The target is a bacterial nucleotidyltransferase: MADTIVLGINLAPLQSAFKKFEQFRLHILDEQDRAGAIQAFEFCFELSWKTIKRILFQKGIDVRSPRDAFREAAANELIRDPKIWFQFIEKRNLTSHTYQEATALEIEKIFPLFSAEITHLLQQLIALHE

The starting binder is a nanobody, numbered sequentially along its chain: QVQLQESGGGLVQPGGSLRLSCAASGLTSSIAVMGWFRQAPGKEREFVAMIQTVVGVTDYADSVKGRFTISRDNGKNTVYLQMDSLKPEDTAVYYCAASSGTDLRRGPRSPNVSWGQGTQVTVSS

In silico complex, binder last:
């Protein structure tokens, strides 16, 4: 599969992480499946903000935290609403407590929204291509 | 904004095969997921299959897993549903659907879903 390069940044790692996240979240049958999907959510979230950070840097904007990255990304039309992404931070922070099934189920509830927002981000980044 | 045109329906014997096509036009750059639903007489429209346009992940209803395959032509915003080992229970009107970011499996009634006109599939027994 050909790499997609935007402003000198390869989107393939984020695309691969998102593909894994989509594969896992669509096939949750038990607690083990849910744990795997949560791990994939973690990886995809980390790559998304780091990819945003690198894109913004090429635009002359140096961000130092995920919250700062999401504010600047919204201002640069890469994401729809930074407050939605702040919810993803909250769920990401809960992942250290997934030994409780209620916590794992709470994290899973945000997966459709996360899927929609990563899809939008990738569409926006691809639109910058050339 | 998005227009969907289905084709490929028809009459087939049990055990037979059909291939449905759905071509999308209009604001196609905003389409994040495409898929198929079906509706038998007197029943609610039910999810059949979907494919994510950005990463290509597929999902299927349990009743069609292993028999139906969804695929897409990246160059033309066309999705296909290959239906093999058809059963009389597969008889329905098949609708193409597209959405800008909604998971079709879990949110088929979102106002942001575009629908085709439907194509009849009849499996006679």

All structures and effects on binding described here were computed, and none was measured.

## Mutant 1: Ser30Thr

Ser30Thr ranked about level with the starting design. The binder's Ser30, in CDR1, only grazed the target's Gln123, and threonine did the same. Its extra methyl group apparently had little to offer at the edge of the interface, so serine stayed.

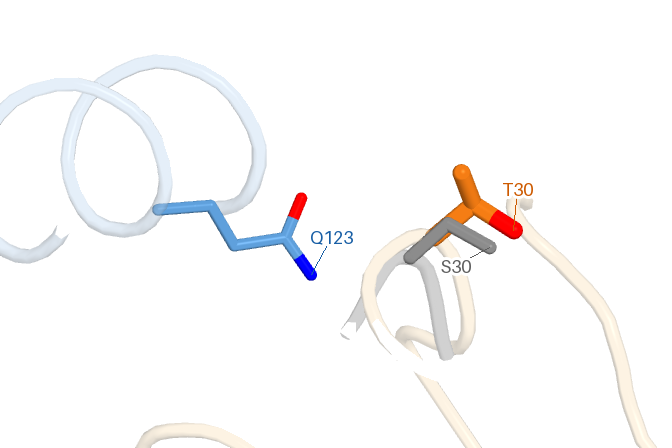
Ser30Thr beside the target's Gln123, with the old side chain in gray, the new one in orange and target residues in blue. Dashes in these pictures mark polar contacts in a single prediction; the description keeps to bonds found in a majority of the models.

## Mutant 2: Gln52Phe/Val57Ile/Thr58Val

Gln52Phe/Val57Ile/Thr58Val was a far poorer predicted binder. In CDR2, Gln52 had hydrogen-bonded to the target's Glu22, Val57 had rested against Lys19, Glu22 and Gln23, and Thr58 had brushed His27. The mutant could not be placed reliably on the target. Phenylalanine cannot make that hydrogen bond and isoleucine needs more room than valine, but the individual effects could not be separated.

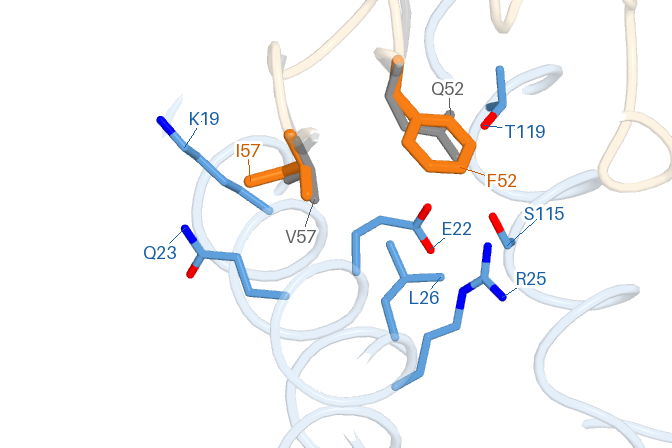
Val57Ile and Gln52Phe laid onto the earlier pose, near the target's Lys19, Glu22, Gln23 and Thr119.

## Mutant 3: Ile31Glu/Val54Thr

Ile31Glu/Val54Thr underperformed in silico. The binder's Ile31 had lightly touched the target's Gln123, while Val54 in CDR2 had packed against Leu122 and Gln123. With both replaced, the binding orientation became uncertain. Threonine keeps valine's shape but swaps a methyl for a hydroxyl, which may sit poorly beside a leucine. The new charge at position 31 could also have contributed.

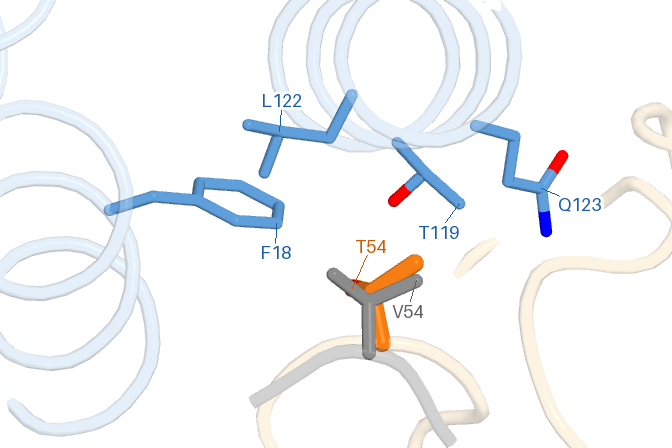
Val54Thr among the target's Phe18, Thr119, Leu122 and Gln123.

## Mutant 4: Ile31Leu/Gly101Val

Ile31Leu/Gly101Val left predicted binding essentially unchanged. Where Ile31 had made only light contact, Leu31 formed a backbone hydrogen bond to the target's Gln123. In CDR3, Val101 just reached the target's Ala116, whereas glycine had had no consistent partner. These small additions brought no net benefit, and neither substitution was kept.

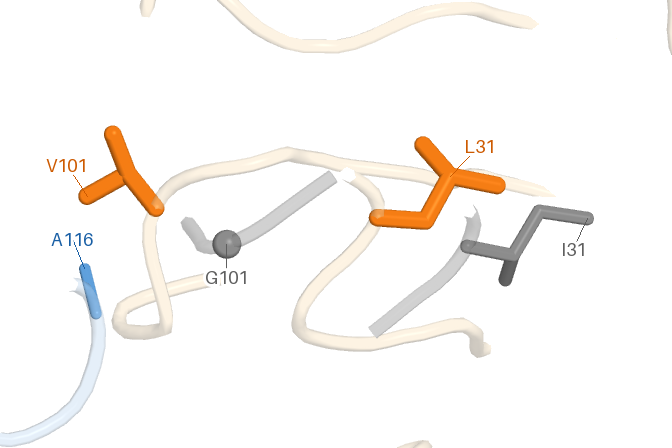
Ile31Leu and Gly101Val, with the target's Ala116.

## Mutant 5: Val54Ser

Val54Ser was predicted to be severely damaging. Valine's contacts with the target's Leu122 and Gln123 gave way to a complex with no dependable arrangement. Serine is smaller and more polar, so it probably could not cover the same nonpolar surface. This single substitution showed how much position 54 mattered, and suggested that threonine there had contributed to the earlier decline.

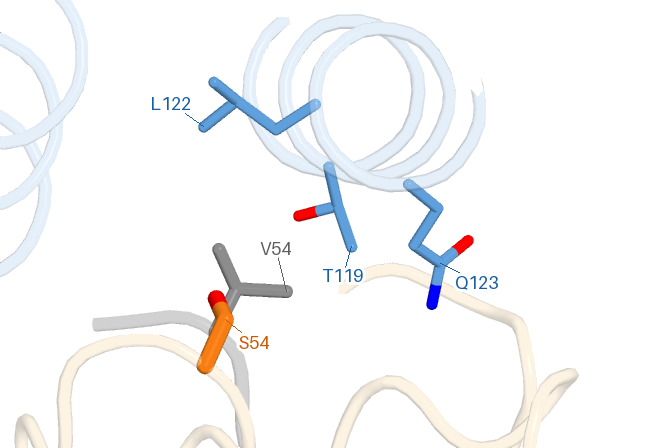
Val54Ser laid onto the earlier pose, beside the target's Thr119, Leu122 and Gln123.

## Mutant 6: Val55Glu

Val55Glu ranked far lower than the starting design. The binder's Val55 had nestled against the target's Phe18 and Lys19, and with glutamate no convincing pose emerged. A nearby lysine might seem to invite an acid, but its long hydrocarbon stem also offers nonpolar surface. Putting a charge against that stem and an aromatic ring, close to the target's Glu22, was probably costly.

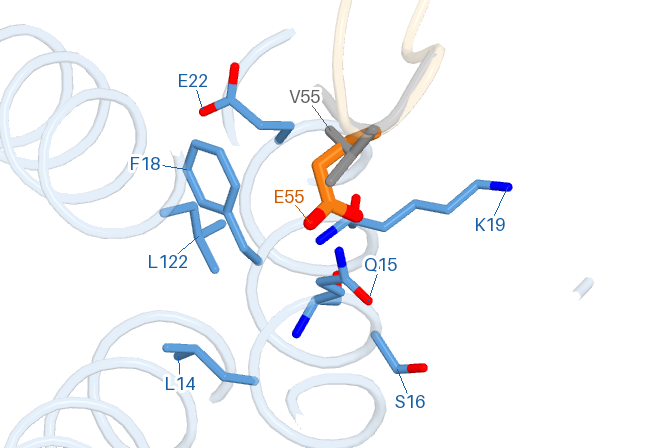
Val55Glu laid onto the earlier pose, near the target's Gln15, Phe18, Lys19 and Glu22.

## Mutant 7: Ala32Gln/Val57His

Ala32Gln/Val57His was expected to reduce affinity sharply. Ala32 in CDR1 had sat against the target's Thr119, and Val57 against Lys19, Glu22 and Gln23. Both replacements were larger and more polar, and the nanobody lost its well-defined position. Crowding against the target's helices is a plausible cause, at either site or both.

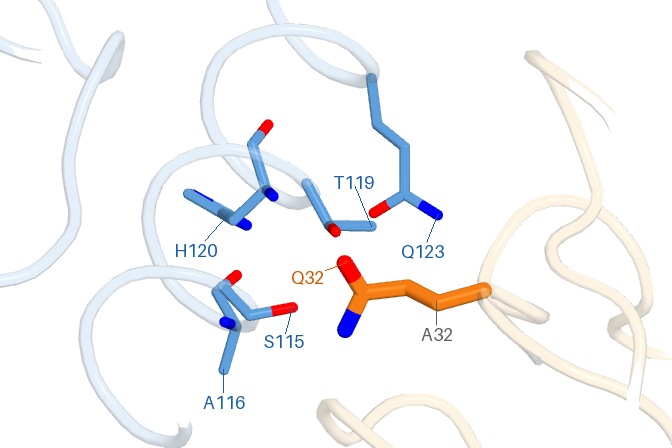
Ala32Gln laid onto the earlier pose, near the target's Ala116, Thr119, His120 and Gln123.

## Mutant 8: Met50Arg/Val54Tyr/Val57Arg

Met50Arg/Val54Tyr/Val57Arg underperformed badly in silico. The binder's Met50 had leaned on the target's Leu26, adding to the nonpolar contacts of Val54 and Val57. The mutant had no trustworthy docking arrangement. Two positive charges and an aromatic ring may have overwhelmed a surface suited to uncharged, slimmer side chains, though no single substitution could be blamed.

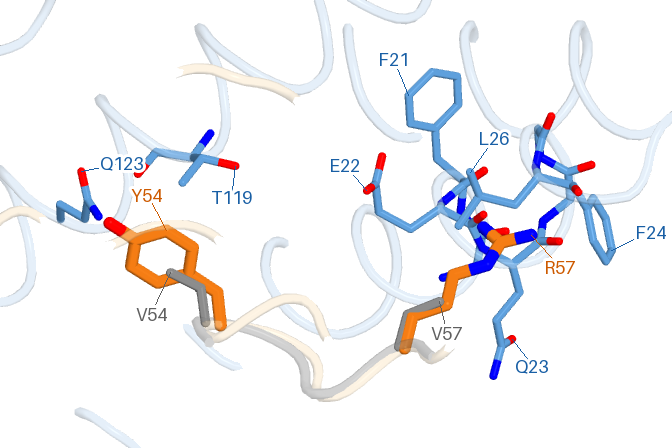
Val57Arg and Val54Tyr laid onto the earlier pose, near the target's Glu22, Gln23, Leu26, Thr119 and Gln123.

## Mutant 9: Ser100Thr

Ser100Thr was a better predicted binder and became the working design. Ser100 in CDR3 had made no lasting contact, while threonine lightly touched the target's Ala116. That seems too little to explain the gain alone. Threonine's branched side chain restricts the backbone more than serine's does, so it may also have steadied the loop.

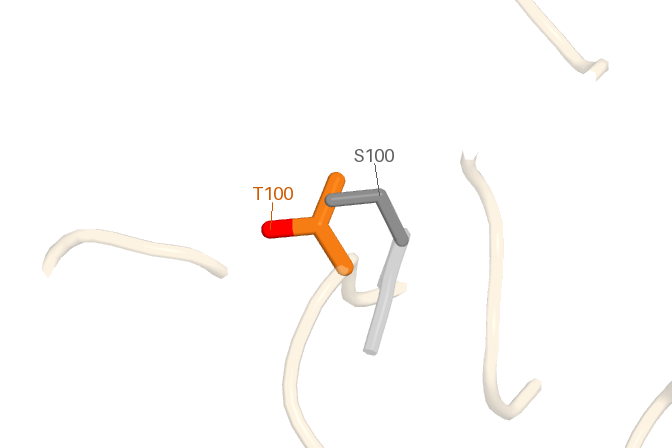
Ser100Thr, with no target residue close enough to be drawn.

## Mutant 10: Ser30Asp/Val55Ile/Arg105Tyr

Ser30Asp/Val55Ile/Arg105Tyr ranked below the working design. Asp30 lost serine's faint contact with the target's Gln123. Val55 had been lying against Gln15, Phe18 and Lys19, and isoleucine kept Phe18 and Lys19 but traded Gln15 for Glu22. In CDR3, Tyr105 settled against the target's Leu26, where arginine had had no regular partner. Despite that new contact the combination lost ground, and the contacts did not reveal which substitution was responsible.

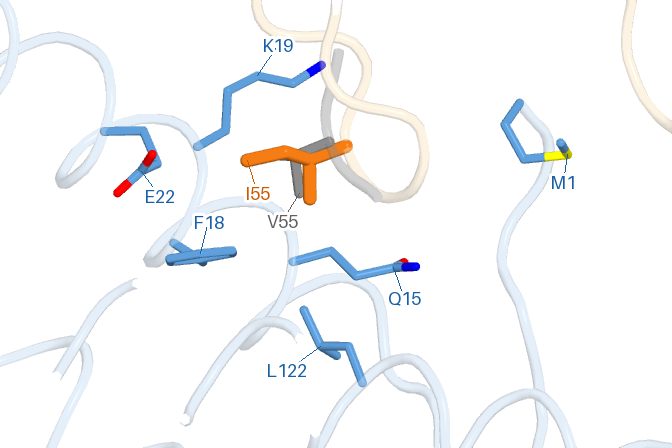
Val55Ile among the target's Gln15, Phe18, Lys19, Glu22 and Leu122.

## Mutant 11: Gln52Arg/Thr100Gly

Gln52Arg/Thr100Gly was predicted to be highly damaging. In the working design, the binder's Gln52 hydrogen-bonded to the target's Thr119, and Thr100 grazed Ala116. The mutant's placement was unresolved. Arginine might have been too long for the site, even with the target's acidic Glu22 nearby, while glycine removed the helpful threonine and may have loosened CDR3.

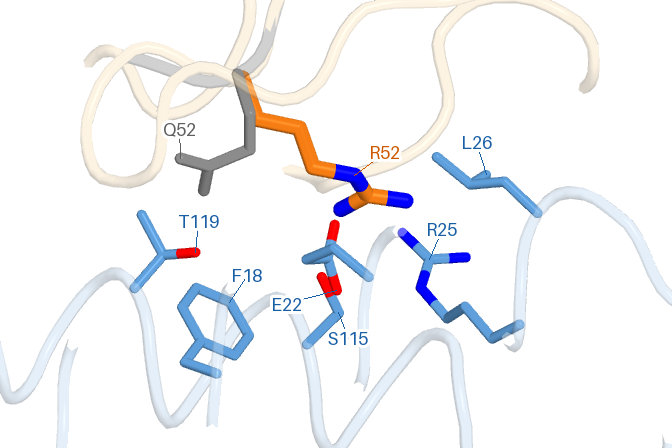
Gln52Arg laid onto the earlier pose, near the target's Phe18, Glu22, Ser115 and Thr119.

## Mutant 12: Val55Ile/Val57Ile

Val55Ile/Val57Ile was a much poorer predicted binder. The two valines had covered a stretch of target helix from Gln15 to Gln23, and adding a single carbon to each left no credible pose. Ile55 had still docked in mutant 10, whereas both mutants carrying Ile57 lost their poses. That hints at a tight fit at position 57, although it was never changed alone.

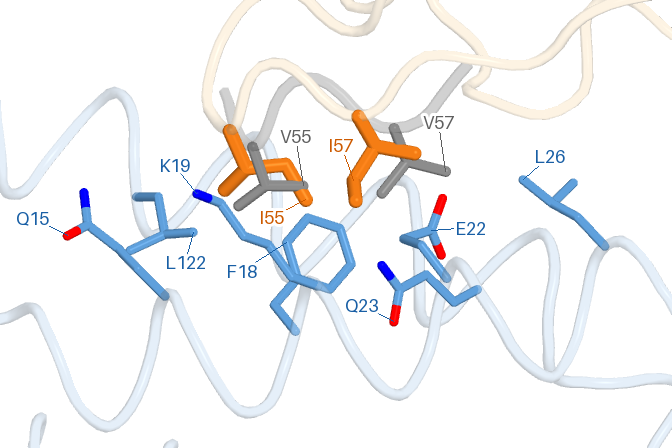
Val55Ile and Val57Ile beside the target's Gln15, Phe18, Lys19, Glu22 and Gln23.

## Mutant 13: Arg106Lys

Arg106Lys was predicted to be tolerated, with no real gain or loss. Neither side chain at this CDR3 position held a consistent contact with the target. Exchanging one long, positive residue for another probably changed little, and the working design kept arginine.

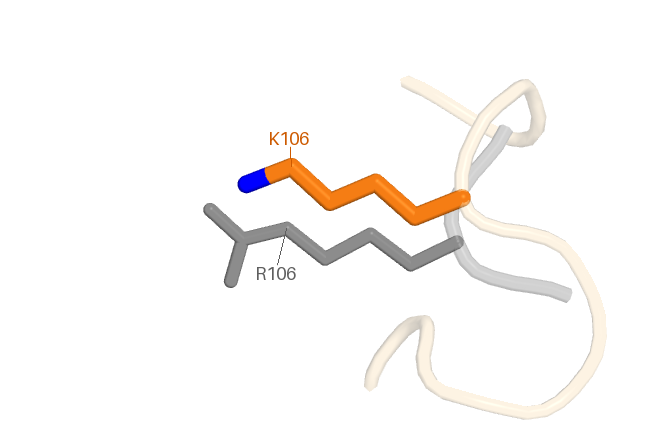
Arg106Lys, with no target residue within drawing range.

## Mutant 14: Ser99Asp/Gly107Asn

Ser99Asp/Gly107Asn outperformed the working design in silico, and both substitutions were carried forward. Neither CDR3 position engaged the target steadily before or after, so direct contacts did not explain the improvement. Aspartate and asparagine often stabilize turns by bonding to nearby backbone, and one or both may have helped shape the loop.

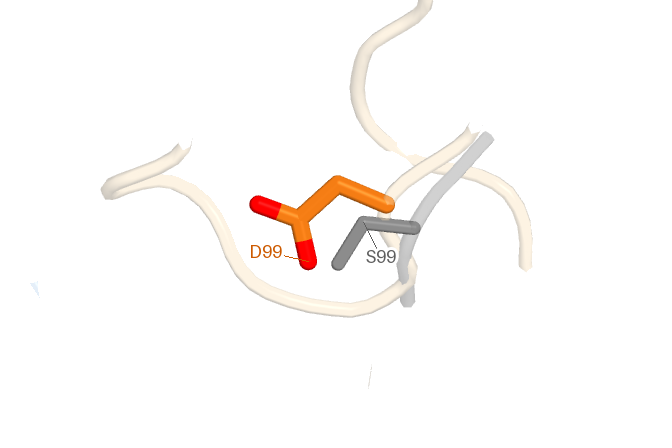
Ser99Asp, with no target residue near enough to show.

## Mutant 15: Arg109Asn

Arg109Asn ranked about the same as the working design and was not adopted. Arginine and asparagine alike lacked a stable target partner at this CDR3 position, which suggests that its positive charge mattered little to predicted binding.

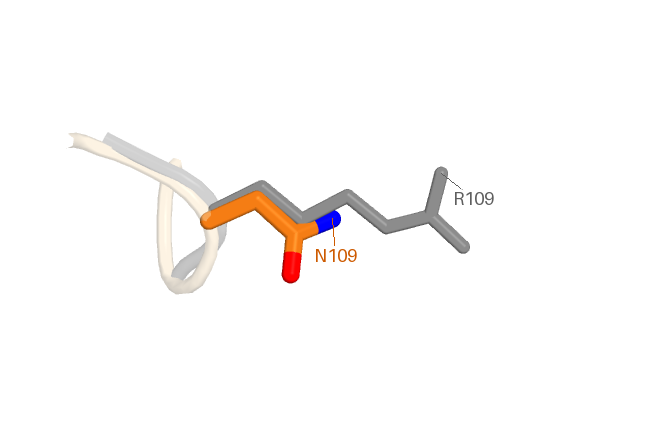
Arg109Asn, with no target residue close enough to appear.

## Mutant 16: Pro108Gln

Pro108Gln was expected to reduce affinity. Neither residue made sustained contact with the target, but the effect spread along CDR3: the binder's Asp103 left the target's Pro112 and formed a salt bridge with Arg25, as it had in the starting design. Proline's rigid ring may have held the loop in a more favorable shape, and regaining the salt bridge did not compensate.

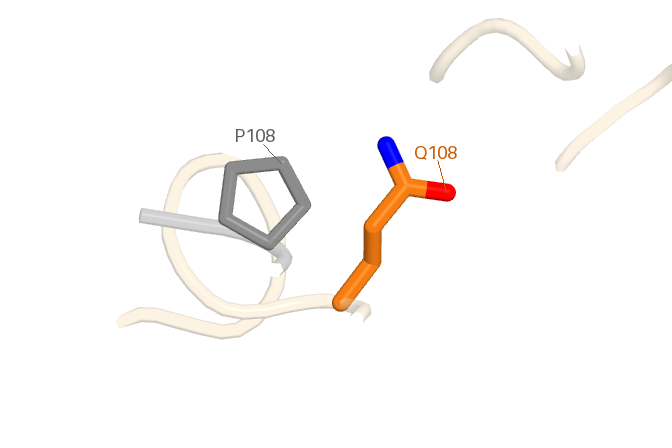
Pro108Gln, with no target residue near enough to be drawn.

## Mutant 17: Gln52Asn/Arg106Lys/Asn112Thr

Gln52Asn/Arg106Lys/Asn112Thr ranked higher and became the working design. The binder's Gln52 had lain against the target's Phe18 and Glu22 while hydrogen-bonding to Thr119. The shorter asparagine kept the bond and gave up the packing. Lys106 lost a glancing contact that arginine had by then made with the target's Pro112, and the binder's own position 112 had no steady partner with either residue.

A more compact amide may fit better between the target's helices. Arg106Lys had been neutral alone in an earlier background, but the gain could not be assigned to any one substitution.

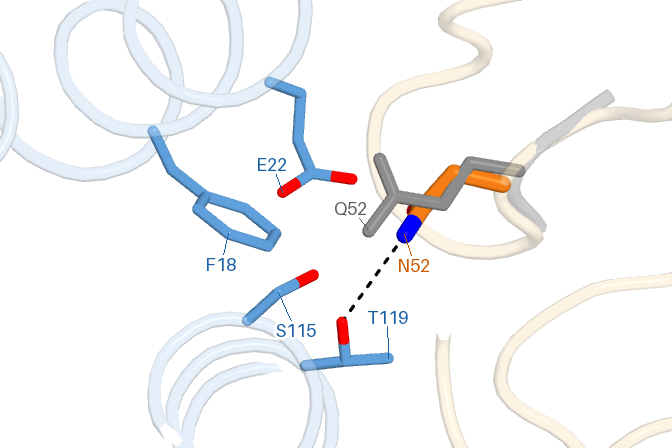
Gln52Asn among the target's Phe18, Glu22, Ser115 and Thr119.

## Mutant 18: Val55Tyr/Asp103Leu

Val55Tyr/Asp103Leu ranked far below the working design. The binder's Val55 had fitted against the target's Gln15, Phe18 and Lys19, and Asp103 against Pro112. Afterward, no reliable complex was predicted. Tyrosine may have been too bulky for valine's niche, and leucine may have disturbed CDR3 by removing a polar group.

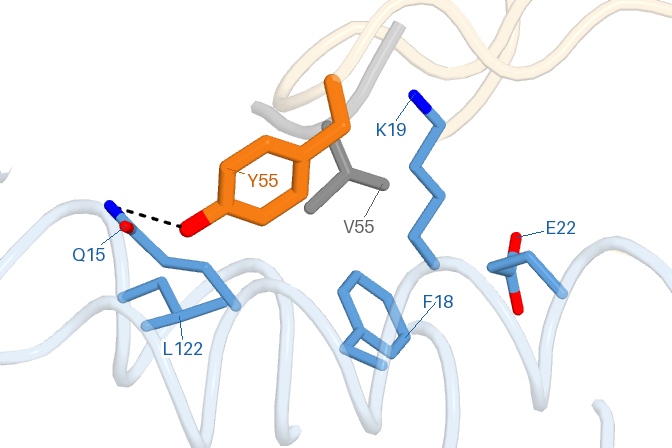
Val55Tyr beside the target's Gln15, Phe18, Lys19, Glu22 and Leu122.

## What the predictions favor

Mutant 17 was the best design overall, a far better predicted binder than the start, with a confidently modelled interface. It carried Gln52Asn/Ser99Asp/Ser100Thr/Arg106Lys/Gly107Asn/Asn112Thr.

Its sequence was: QVQLQESGGGLVQPGGSLRLSCAASGLTSSIAVMGWFRQAPGKEREFVAMINTVVGVTDYADSVKGRFTISRDNGKNTVYLQMDSLKPEDTAVYYCAADTGTDLRKNPRSPTVSWGQGTQVTVSS

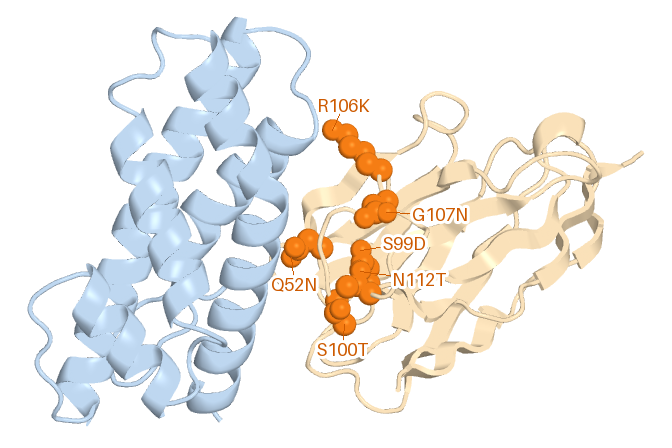
The final complex, with the target in pale blue, the binder in pale orange and side chains that differ from the start as orange spheres.

The predictions favor compact, nonpolar CDR2 side chains against this largely helical site. The binder's Val54 covered the target's Thr119, Leu122 and Gln123, Val55 met Gln15, Phe18 and Lys19, and Val57 met Lys19, Glu22 and Gln23. The evidence was clearest at positions 54 and 55, where single polar or charged substitutions were very damaging in silico. Small Ala32 against the target's Thr119 and nonpolar Met50 against Leu26 completed this packing.

Polar contacts accompanied it. The binder's Asn52 hydrogen-bonded to the target's Thr119, Asp59 to His27, and Ile31, through a backbone bond, to Gln123. In CDR3, Thr102 lay against the target's Ser115 and Ala116 and formed hydrogen bonds with Ser115, Arg25 and Pro112, the latter two involving backbone atoms. Asp103 rested on Pro112.

The favored binder therefore keeps the three valines, a short amide at position 52, and a CDR3 with Thr100, Pro108 and the Asp99/Asn107 pair, which probably act through loop shape. The predictions argue against adding charge, polarity or bulk at the valines, placing large side chains at positions 32 and 52, or loosening CDR3, though several of these warnings rest on combined substitutions.